# Fitting a nanobody to a bacterial SRPBCC domain-containing protein

The site on this bacterial SRPBCC domain-containing protein posed a mixed chemical problem. Aromatic rings, methionines and prolines lay among charged side chains and exposed backbone, spread over helices, strands and loops. A binder had to cover the greasy surfaces without stranding polar groups away from water.

Target sequence: MTNETETPKRSTFTFERTYTASLDEVWELWTTKDGIESWWGPEGFSVKVHEVAARPEGLVRYDMIATAPEQIAFMKRAGMPLSSPAQWTFTELTPQRRLAYRHAVDFIPGVTPYTVSTVVEFHPQGKDVRMTVTSDAMHSEEWTQRASAGMQSQLGKLTKRFQR

Starting nanobody sequence: EVQLVESGGGLVQAGESLRLSCAASGSTSGFYAVGWYRQPPGKQREGVAAIYSFLGILYAESVKGRFAISKANAKNTVYLQMNSLRPEDTAVYYCKVRDVRSTYWGQGTQVTVSS

A model of the two together, with the target as the first chain:
Amino acid sequence: MTNETETPKRSTFTFERTYTASLDEVWELWTTKDGIESWWGPEGFSVKVHEVAARPEGLVRYDMIATAPEQIAFMKRAGMPLSSPAQWTFTELTPQRRLAYRHAVDFIPGVTPYTVSTVVEFHPQGKDVRMTVTSDAMHSEEWTQRASAGMQSQLGKLTKRFQR
Amino acid sequence: EVQLVESGGGLVQAGESLRLSCAASGSTSGFYAVGWYRQPPGKQREGVAAIYSFLGILYAESVKGRFAISKANAKNTVYLQMNSLRPEDTAVYYCKVRDVRSTYWGQGTQVTVSS
Repeated sequence: MTNETETPKRSTFTFERTYTASLDEVWELWTTKDGIESWWGPEGFSVKVHEVAARPEGLVRYDMIATAPEQIAFMKRAGMPLSSPAQWTFTELTPQRRLAYRHAVDFIPGVTPYTVSTVVEFHPQGKDVRMTVTSDAMHSEEWTQRASAGMQSQLGKLTKRFQR
Repeated sequence: EVQLVESGGGLVQAGESLRLSCAASGSTSGFYAVGWYRQPPGKQREGVAAIYSFLGILYAESVKGRFAISKANAKNTVYLQMNSLRPEDTAVYYCKVRDVRSTYWGQGTQVTVSS
């Protein structure tokens, strides 16, 4: 009898949010320079977008910029710049219905580089839009929790944006 | 252009400590990532520890709790404090830094841990 060793299979995690907004408004948050700059980045960071090519294999290239005082103080003490480059690549776009993108995970010591994919879907509900964000889990539970917390943090910015 | 020089390697017995230094010289707008890699005999180079401006300090699982990476304030010098060394830590250790233009590597320093 062969012992089947269960290799941890990366699952996914999903967030769901409903906004009083048009499909066009929500779509542009992911596909335009101004849209992405308005919300992308976890708490304590903002972004400056240099390139957005909203097409399959199109690049979103930007800088992550520290804005929280504690983070700025850390970076100054460490002699590190307040910004660093980041990017992701679109893989699917069906306007106002679905988009997907991938990004590289190549920064973790002792971990062979790999790719994480994220799918975003938009479902109109009267004057509202229900948005789902589904990402691959990372190589470990700890890193999946970090990724989930980061996405939750930046989705909180969207919640604030659509609440007056 | 940036040049990196590692130092502090040597031969030690298991359980002992070493501190590696990596001095950066040359022109840069600043490093948003600094780190240490190692290449064990007959194996591929692997990441050991890194400091990222937005992610903080990360360690490979094999060294967590034993190694500590740090960076001198206002200096472009990166350190790796290696405690409780084991024979499997034997490798050439390289520092690596990234600025917005490029990735830079040092020449390496040998660390040999005997049992």

All structures and outcomes here were predicted by computation, and none was tested in an experiment. Each candidate was made from the best design so far, called the parent. Residues are numbered sequentially along each chain, not by an antibody convention.

## Candidate 1: Ile32, Ile52 and Trp59

With isoleucine in place of both Tyr32 and Tyr52, and tryptophan in place of Tyr59, the nanobody's predicted affinity decreased sharply. Ile32, in CDR1, still rested on target Ser84 and Pro85. In CDR2, Ile52 touched target Phe107 but could not reproduce tyrosine's hydrogen bond to its backbone, while position 59 stayed peripheral. Binder Ser53 also lost its backbone hydrogen bond to target Gln71.

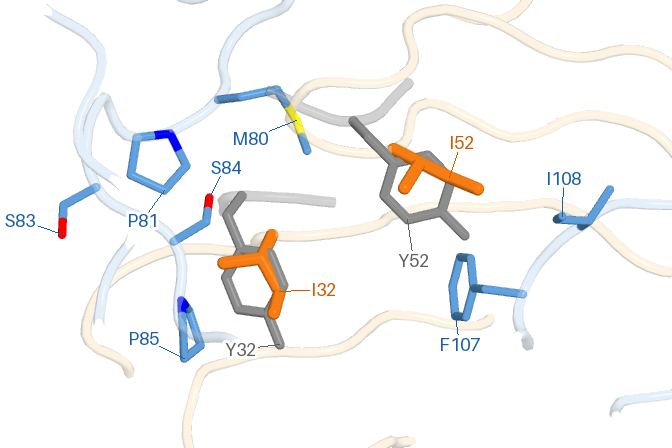
Isoleucine in place of Tyr32 and Tyr52 near target Ser84, Pro85 and Phe107, with old side chains gray, new ones orange and target residues blue. Dashes in these pictures mark polar contacts in a single prediction; the discussion ignores those that don't recur across predictions.

## Candidate 2: Asp33 and Ile58

Aspartate in place of Ala33 (CDR1) and isoleucine in place of Leu58 (CDR2) were predicted to diminish binding greatly. The nanobody docked differently, with residue 58 leaving target Pro109 and Trp143 for Phe74 and Met80. Ala33 had grazed target Met80, so a charge may have been unwelcome in that nonpolar neighborhood.

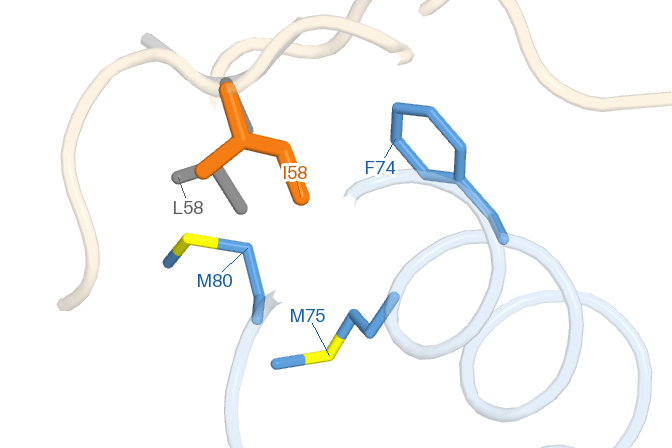
Isoleucine in place of Leu58 near target Phe74 and Met80, with the parent overlaid on the new pose.

## Candidate 3: Phe52, Leu57 and Ile58

This candidate put phenylalanine in place of Tyr52, leucine in place of Ile57 and isoleucine in place of Leu58, and predicted affinity was lower. Leu57 reached target Phe74, and Ile58 kept leucine's partners. However, hydrogen bonds to the target backbone disappeared at binder position 52 and framework Asn73, perhaps outweighing the added packing.

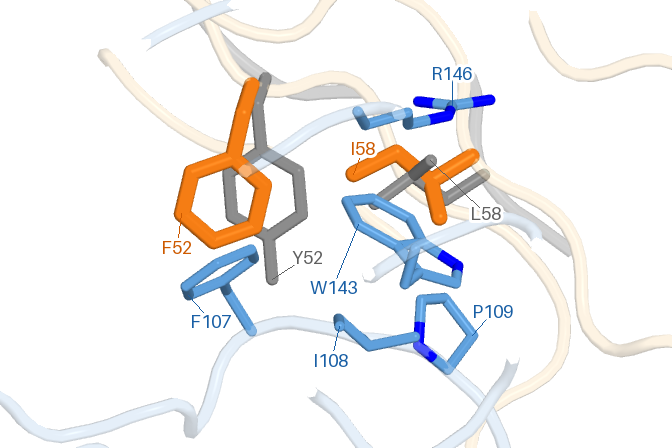
Isoleucine in place of Leu58 and phenylalanine in place of Tyr52, beside target Phe107, Pro109 and Trp143.

## Candidate 4: Tyr31, Phe32 and Ile52

Tyrosine in place of Phe31, phenylalanine in place of Tyr32 and isoleucine in place of Tyr52 were expected to hurt badly. The binder shifted, leaving both new CDR1 rings only brushing target Ser84 and Pro85. Despite fresh packing elsewhere, hydrogen bonds to target Gln71, Gly79 and Phe107 were lost.

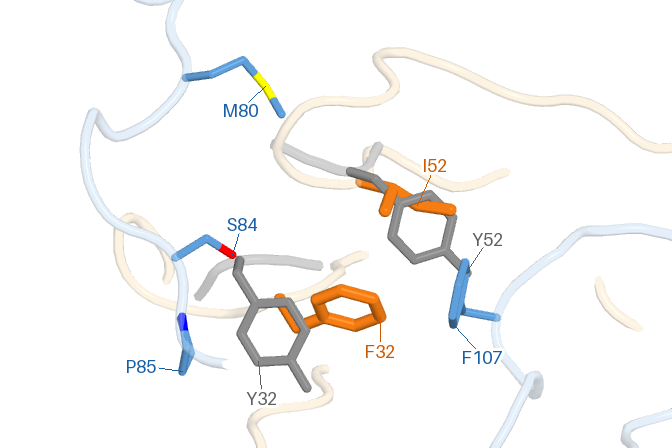
Phenylalanine in place of Tyr32 and isoleucine in place of Tyr52 near target Pro85 and Phe107, with the parent overlaid on the new pose.

## Candidate 5: Asp30 and Leu32

With aspartate in place of Gly30 and leucine in place of Tyr32, both in CDR1, predicted affinity decreased. Glycine had made little contact, whereas Asp30 approached target Asp63, probably causing repulsion. Leu32 settled along target Pro85, Ala86 and Gln87, and CDR2 lost contacts with target Met80 and Gln71.

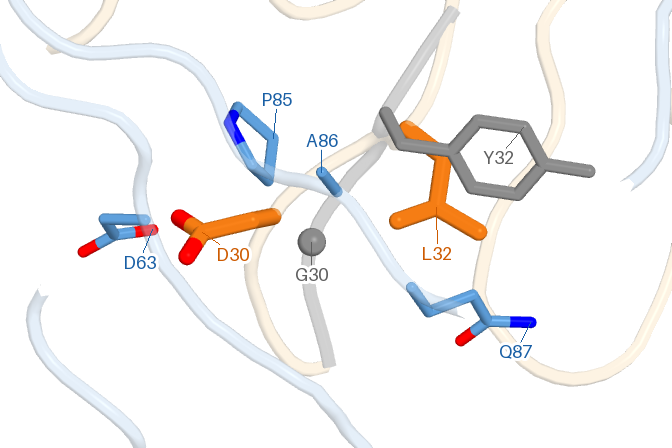
Leucine in place of Tyr32 and aspartate in place of Gly30 near target Asp63 and Pro85, with the parent overlaid on the new pose.

## Candidate 6: Gln32 and Phe58

Glutamine in place of Tyr32 and phenylalanine in place of Leu58 gave much lower predicted affinity. Gln32 hydrogen-bonded to target Gln87, and Phe58 still met target Pro109 and Trp143. Yet the binder moved, and CDR2 gave up contacts with target Phe45, Gln71 and Met80. New hydrogen bonds apparently did not repay that displacement.

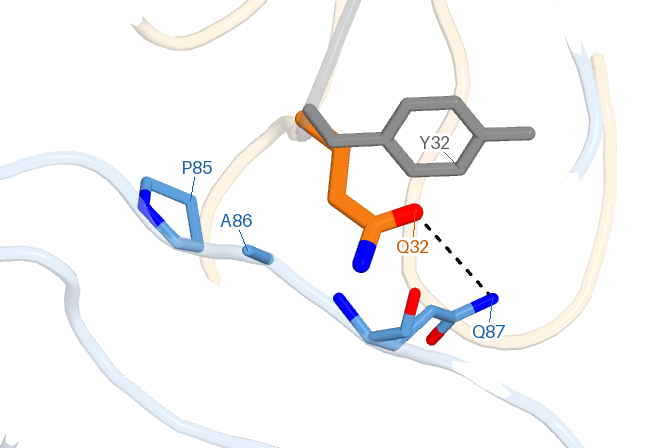
Glutamine in place of Tyr32 near target Pro85, Ala86 and Gln87, with the parent overlaid on the new pose.

## Candidate 7: Ile32, Leu33 and Gly53

Isoleucine in place of Tyr32, leucine in place of Ala33 and glycine in place of Ser53 were predicted to diminish binding severely. The parent had used these positions to meet target Gln71, Met80, Ser84 and Pro85. The candidate could not be placed reliably, so contacts offered no explanation.

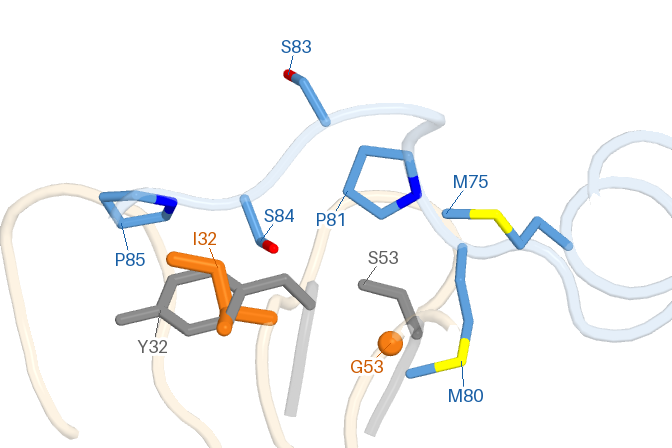
Glycine in place of Ser53 and isoleucine in place of Tyr32, laid onto the parent's pose near target Met80, Ser84 and Pro85.

## Candidate 8: Leu52 and Arg100

With leucine in place of Tyr52 and arginine in place of Val100, predicted affinity increased. Valine, in CDR3, had lacked a steady partner. The longer, positively charged arginine formed a salt bridge with target Asp63, hydrogen-bonded to Ser83 and lay against Pro85.

Leu52 kept contact with target Phe107 without tyrosine's hydrogen bond, so that bond was not indispensable. Binder Ala33, Ala50 and Lys96 also gathered around this ring as Leu55 left it. Neither change was tested alone, and both were carried forward in the new parent.

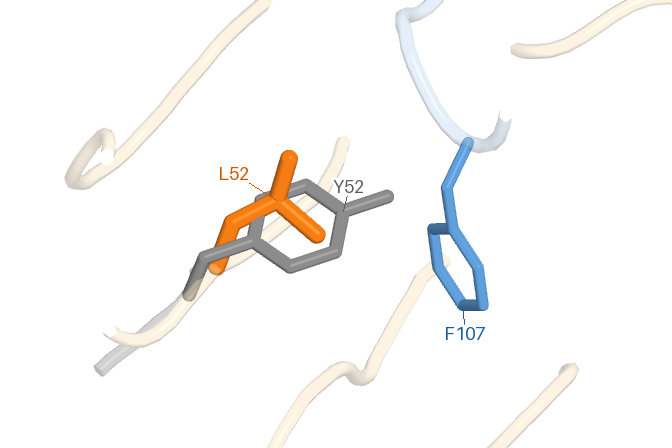
Leucine in place of Tyr52 beside target Phe107.

## Candidate 9: Arg32 and Lys58

Arginine in place of Tyr32 and lysine in place of Leu58 were expected to hurt considerably. Arg32 kept tyrosine's packing and added a hydrogen bond to the backbone of target Ser83. Lys58 still lay on target Pro109 and Trp143 but brought positive charge near target Arg146, a plausible source of the penalty.

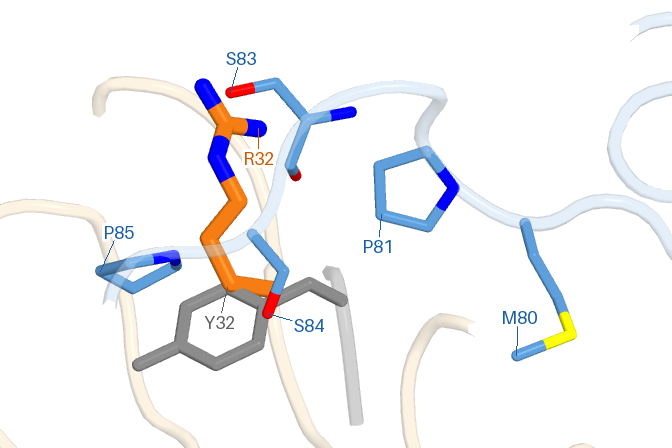
Arginine in place of Tyr32 beside target Pro81, Ser83, Ser84 and Pro85.

## Candidate 10: Leu34, Ser35 and Pro100

Leucine in place of Val34, serine in place of Gly35 and proline in place of Arg100 left predicted affinity about the same. Proline lost all of arginine's contacts. In CDR1, Ser35 found no steady partner, but Leu34 packed on target Met80, which valine had only grazed. Either that packing compensated or the salt bridge mattered less than it appeared to. The parent was retained.

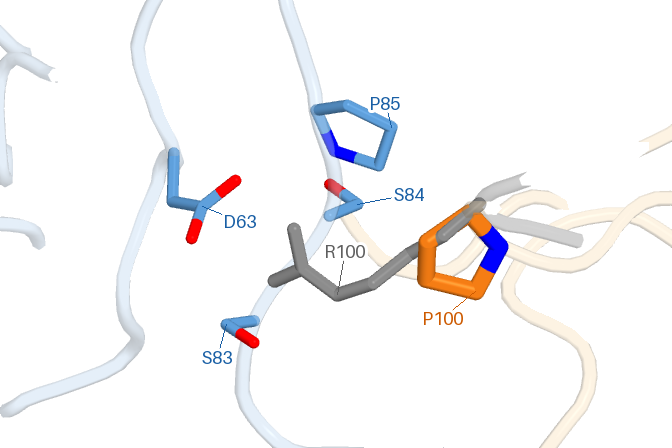
Proline in place of Arg100 near target Asp63, Ser83 and Pro85.

## Candidate 11: Ile50 and Leu53

With isoleucine in place of Ala50 and leucine in place of Ser53, both in CDR2, predicted affinity fell steeply. Alanine had fitted against target Phe107 and Pro109, but Ile50 made no lasting contact. Leu53 lost serine's hydrogen bonds to target Gln71 and Ser84. Larger side chains thus made less contact, suggesting limited room.

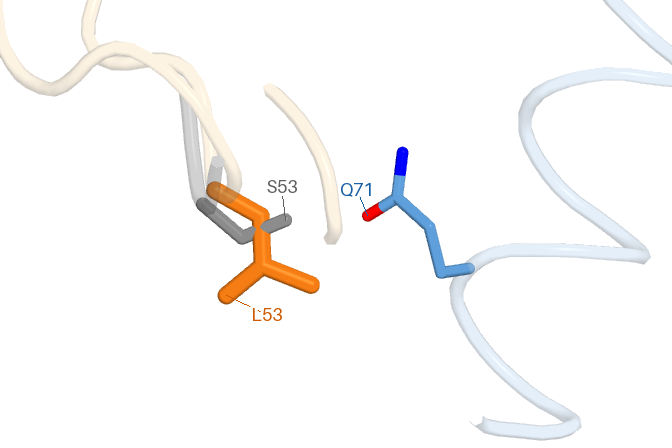
Leucine in place of Ser53 near target Gln71, with the parent overlaid on the new pose.

## Candidate 12: Ile50 and Val53

Isoleucine in place of Ala50, now with valine in place of Ser53, was predicted to diminish binding. Ile50 touched target Pro109 but not Phe107, and Val53 traded serine's hydrogen bonds for packing on target Met75, Met80 and Ser84. The decline was milder than in candidate 11, which differed only at position 53, so the smaller valine seemed easier to accommodate than leucine.

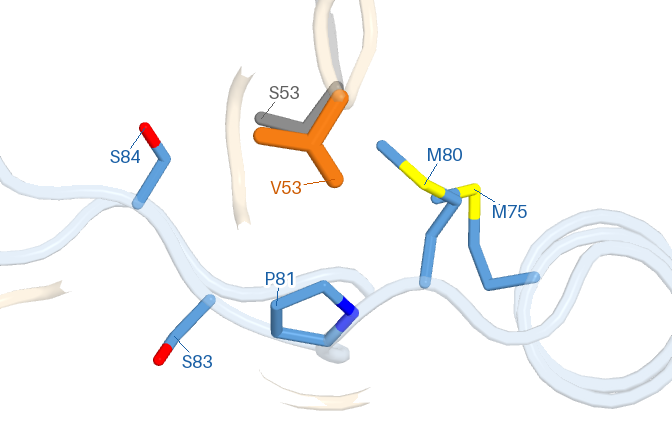
Valine in place of Ser53 among target Met75, Met80 and Ser84.

## Candidate 13: Ala53, Val54 and Ile55

Alanine in place of Ser53, valine in place of Phe54 and isoleucine in place of Leu55 were predicted to boost binding. Ala53 preserved the backbone hydrogen bond to target Gln71 and exchanged a bond to Ser84 for packing on Met80. Val54 still met target Phe45 and Met64, though no longer Ser84, and Ile55 stayed on target Trp143.

Compact nonpolar side chains may have suited this methionine-rich surface, although the contacts did not clearly explain the gain. All three CDR2 changes passed into the new parent.

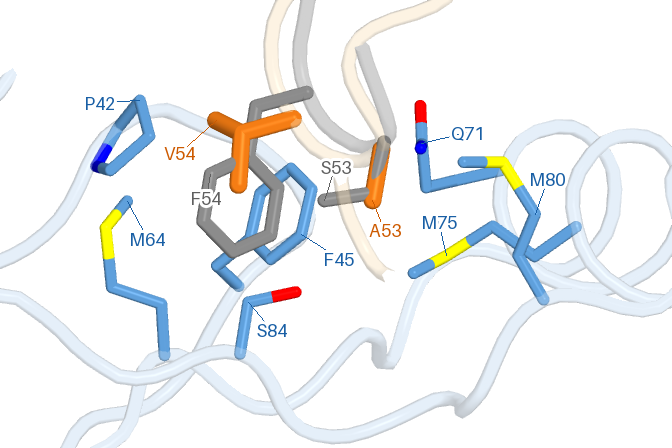
Valine in place of Phe54 and alanine in place of Ser53, near target Phe45, Met64, Gln71 and Met80.

## Candidate 14: Tyr50, Met58 and Leu100

Tyrosine in place of Ala50, methionine in place of Leu58 and leucine in place of Arg100 made predicted affinity far lower. No dependable model of the complex emerged. Tyrosine might have crowded target Phe107 and Pro109, and leucine could not form arginine's salt bridge, but the cause remained unresolved.

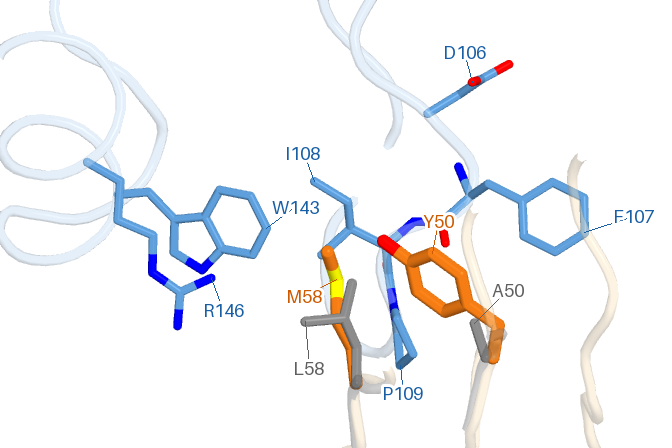
Methionine in place of Leu58 and tyrosine in place of Ala50, laid onto the parent's pose near target Phe107, Pro109 and Trp143.

## Candidate 15: Asn50 and Tyr98

Asparagine in place of Ala50 and tyrosine in place of Arg98 were expected to hurt greatly. Asn50 gained a hydrogen bond to the backbone of target Phe107, but binder Ala33 and Lys96 lost their packing on that residue. In CDR3, Tyr98 merely brushed target Pro85, whereas arginine had paired with target Asp106 and leaned on Phe107. These losses probably outweighed the new bond.

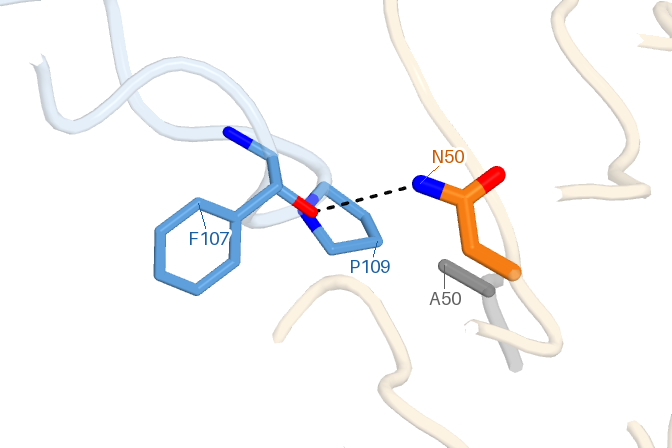
Asparagine in place of Ala50 beside target Phe107 and Pro109.

## The final design: Leu52, Ala53, Val54, Ile55 and Arg100

Candidate 13, which included the changes from candidate 8, was the best overall. Its predicted affinity was far higher than the starting nanobody's, and its interface was modelled with confidence.

Final sequence: EVQLVESGGGLVQAGESLRLSCAASGSTSGFYAVGWYRQPPGKQREGVAAILAVIGILYAESVKGRFAISKANAKNTVYLQMNSLRPEDTAVYYCKVRDRRSTYWGQGTQVTVSS

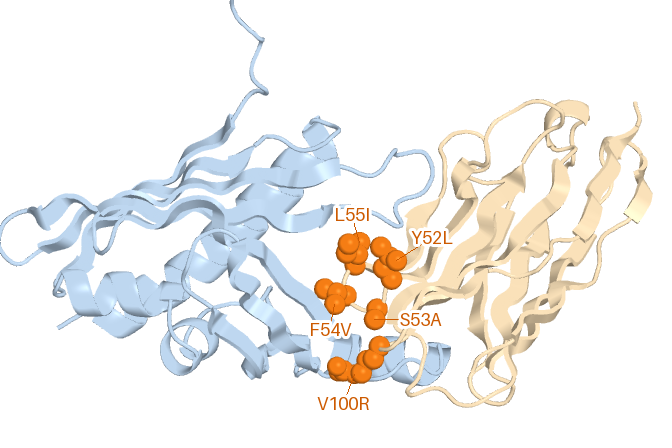
The final complex, with the target pale blue, the binder pale orange and side chains that differ from the start as orange spheres.

## What this target wanted from a binder

The predictions favored a largely nonpolar CDR2 at the center of the interface. Binder Ala50 and Leu52, helped by Ala33, surrounded target Phe107. Binder Ile51, Ala53, Val54 and Ile57 covered target Phe45, Met64, Phe74 and Met80, while binder Ile55 and Leu58 met target Trp143.

Around this core, the favored design kept Tyr32 against target Ser84 and Pro85, along with hydrogen bonds from the backbone of Ala53 and from framework Lys71. Binder Arg98 and Arg100 paired with target Asp106 and Asp63, respectively, although Arg100 was replaceable in one combination.

The predictions disfavored larger side chains at binder positions 33, 50 and 53, and like charges near target Asp63 or Arg146. Every candidate that replaced binder Tyr32 or Leu58 also had lower predicted affinity. Because changes always came in groups, these patterns were guides rather than rules for single residues.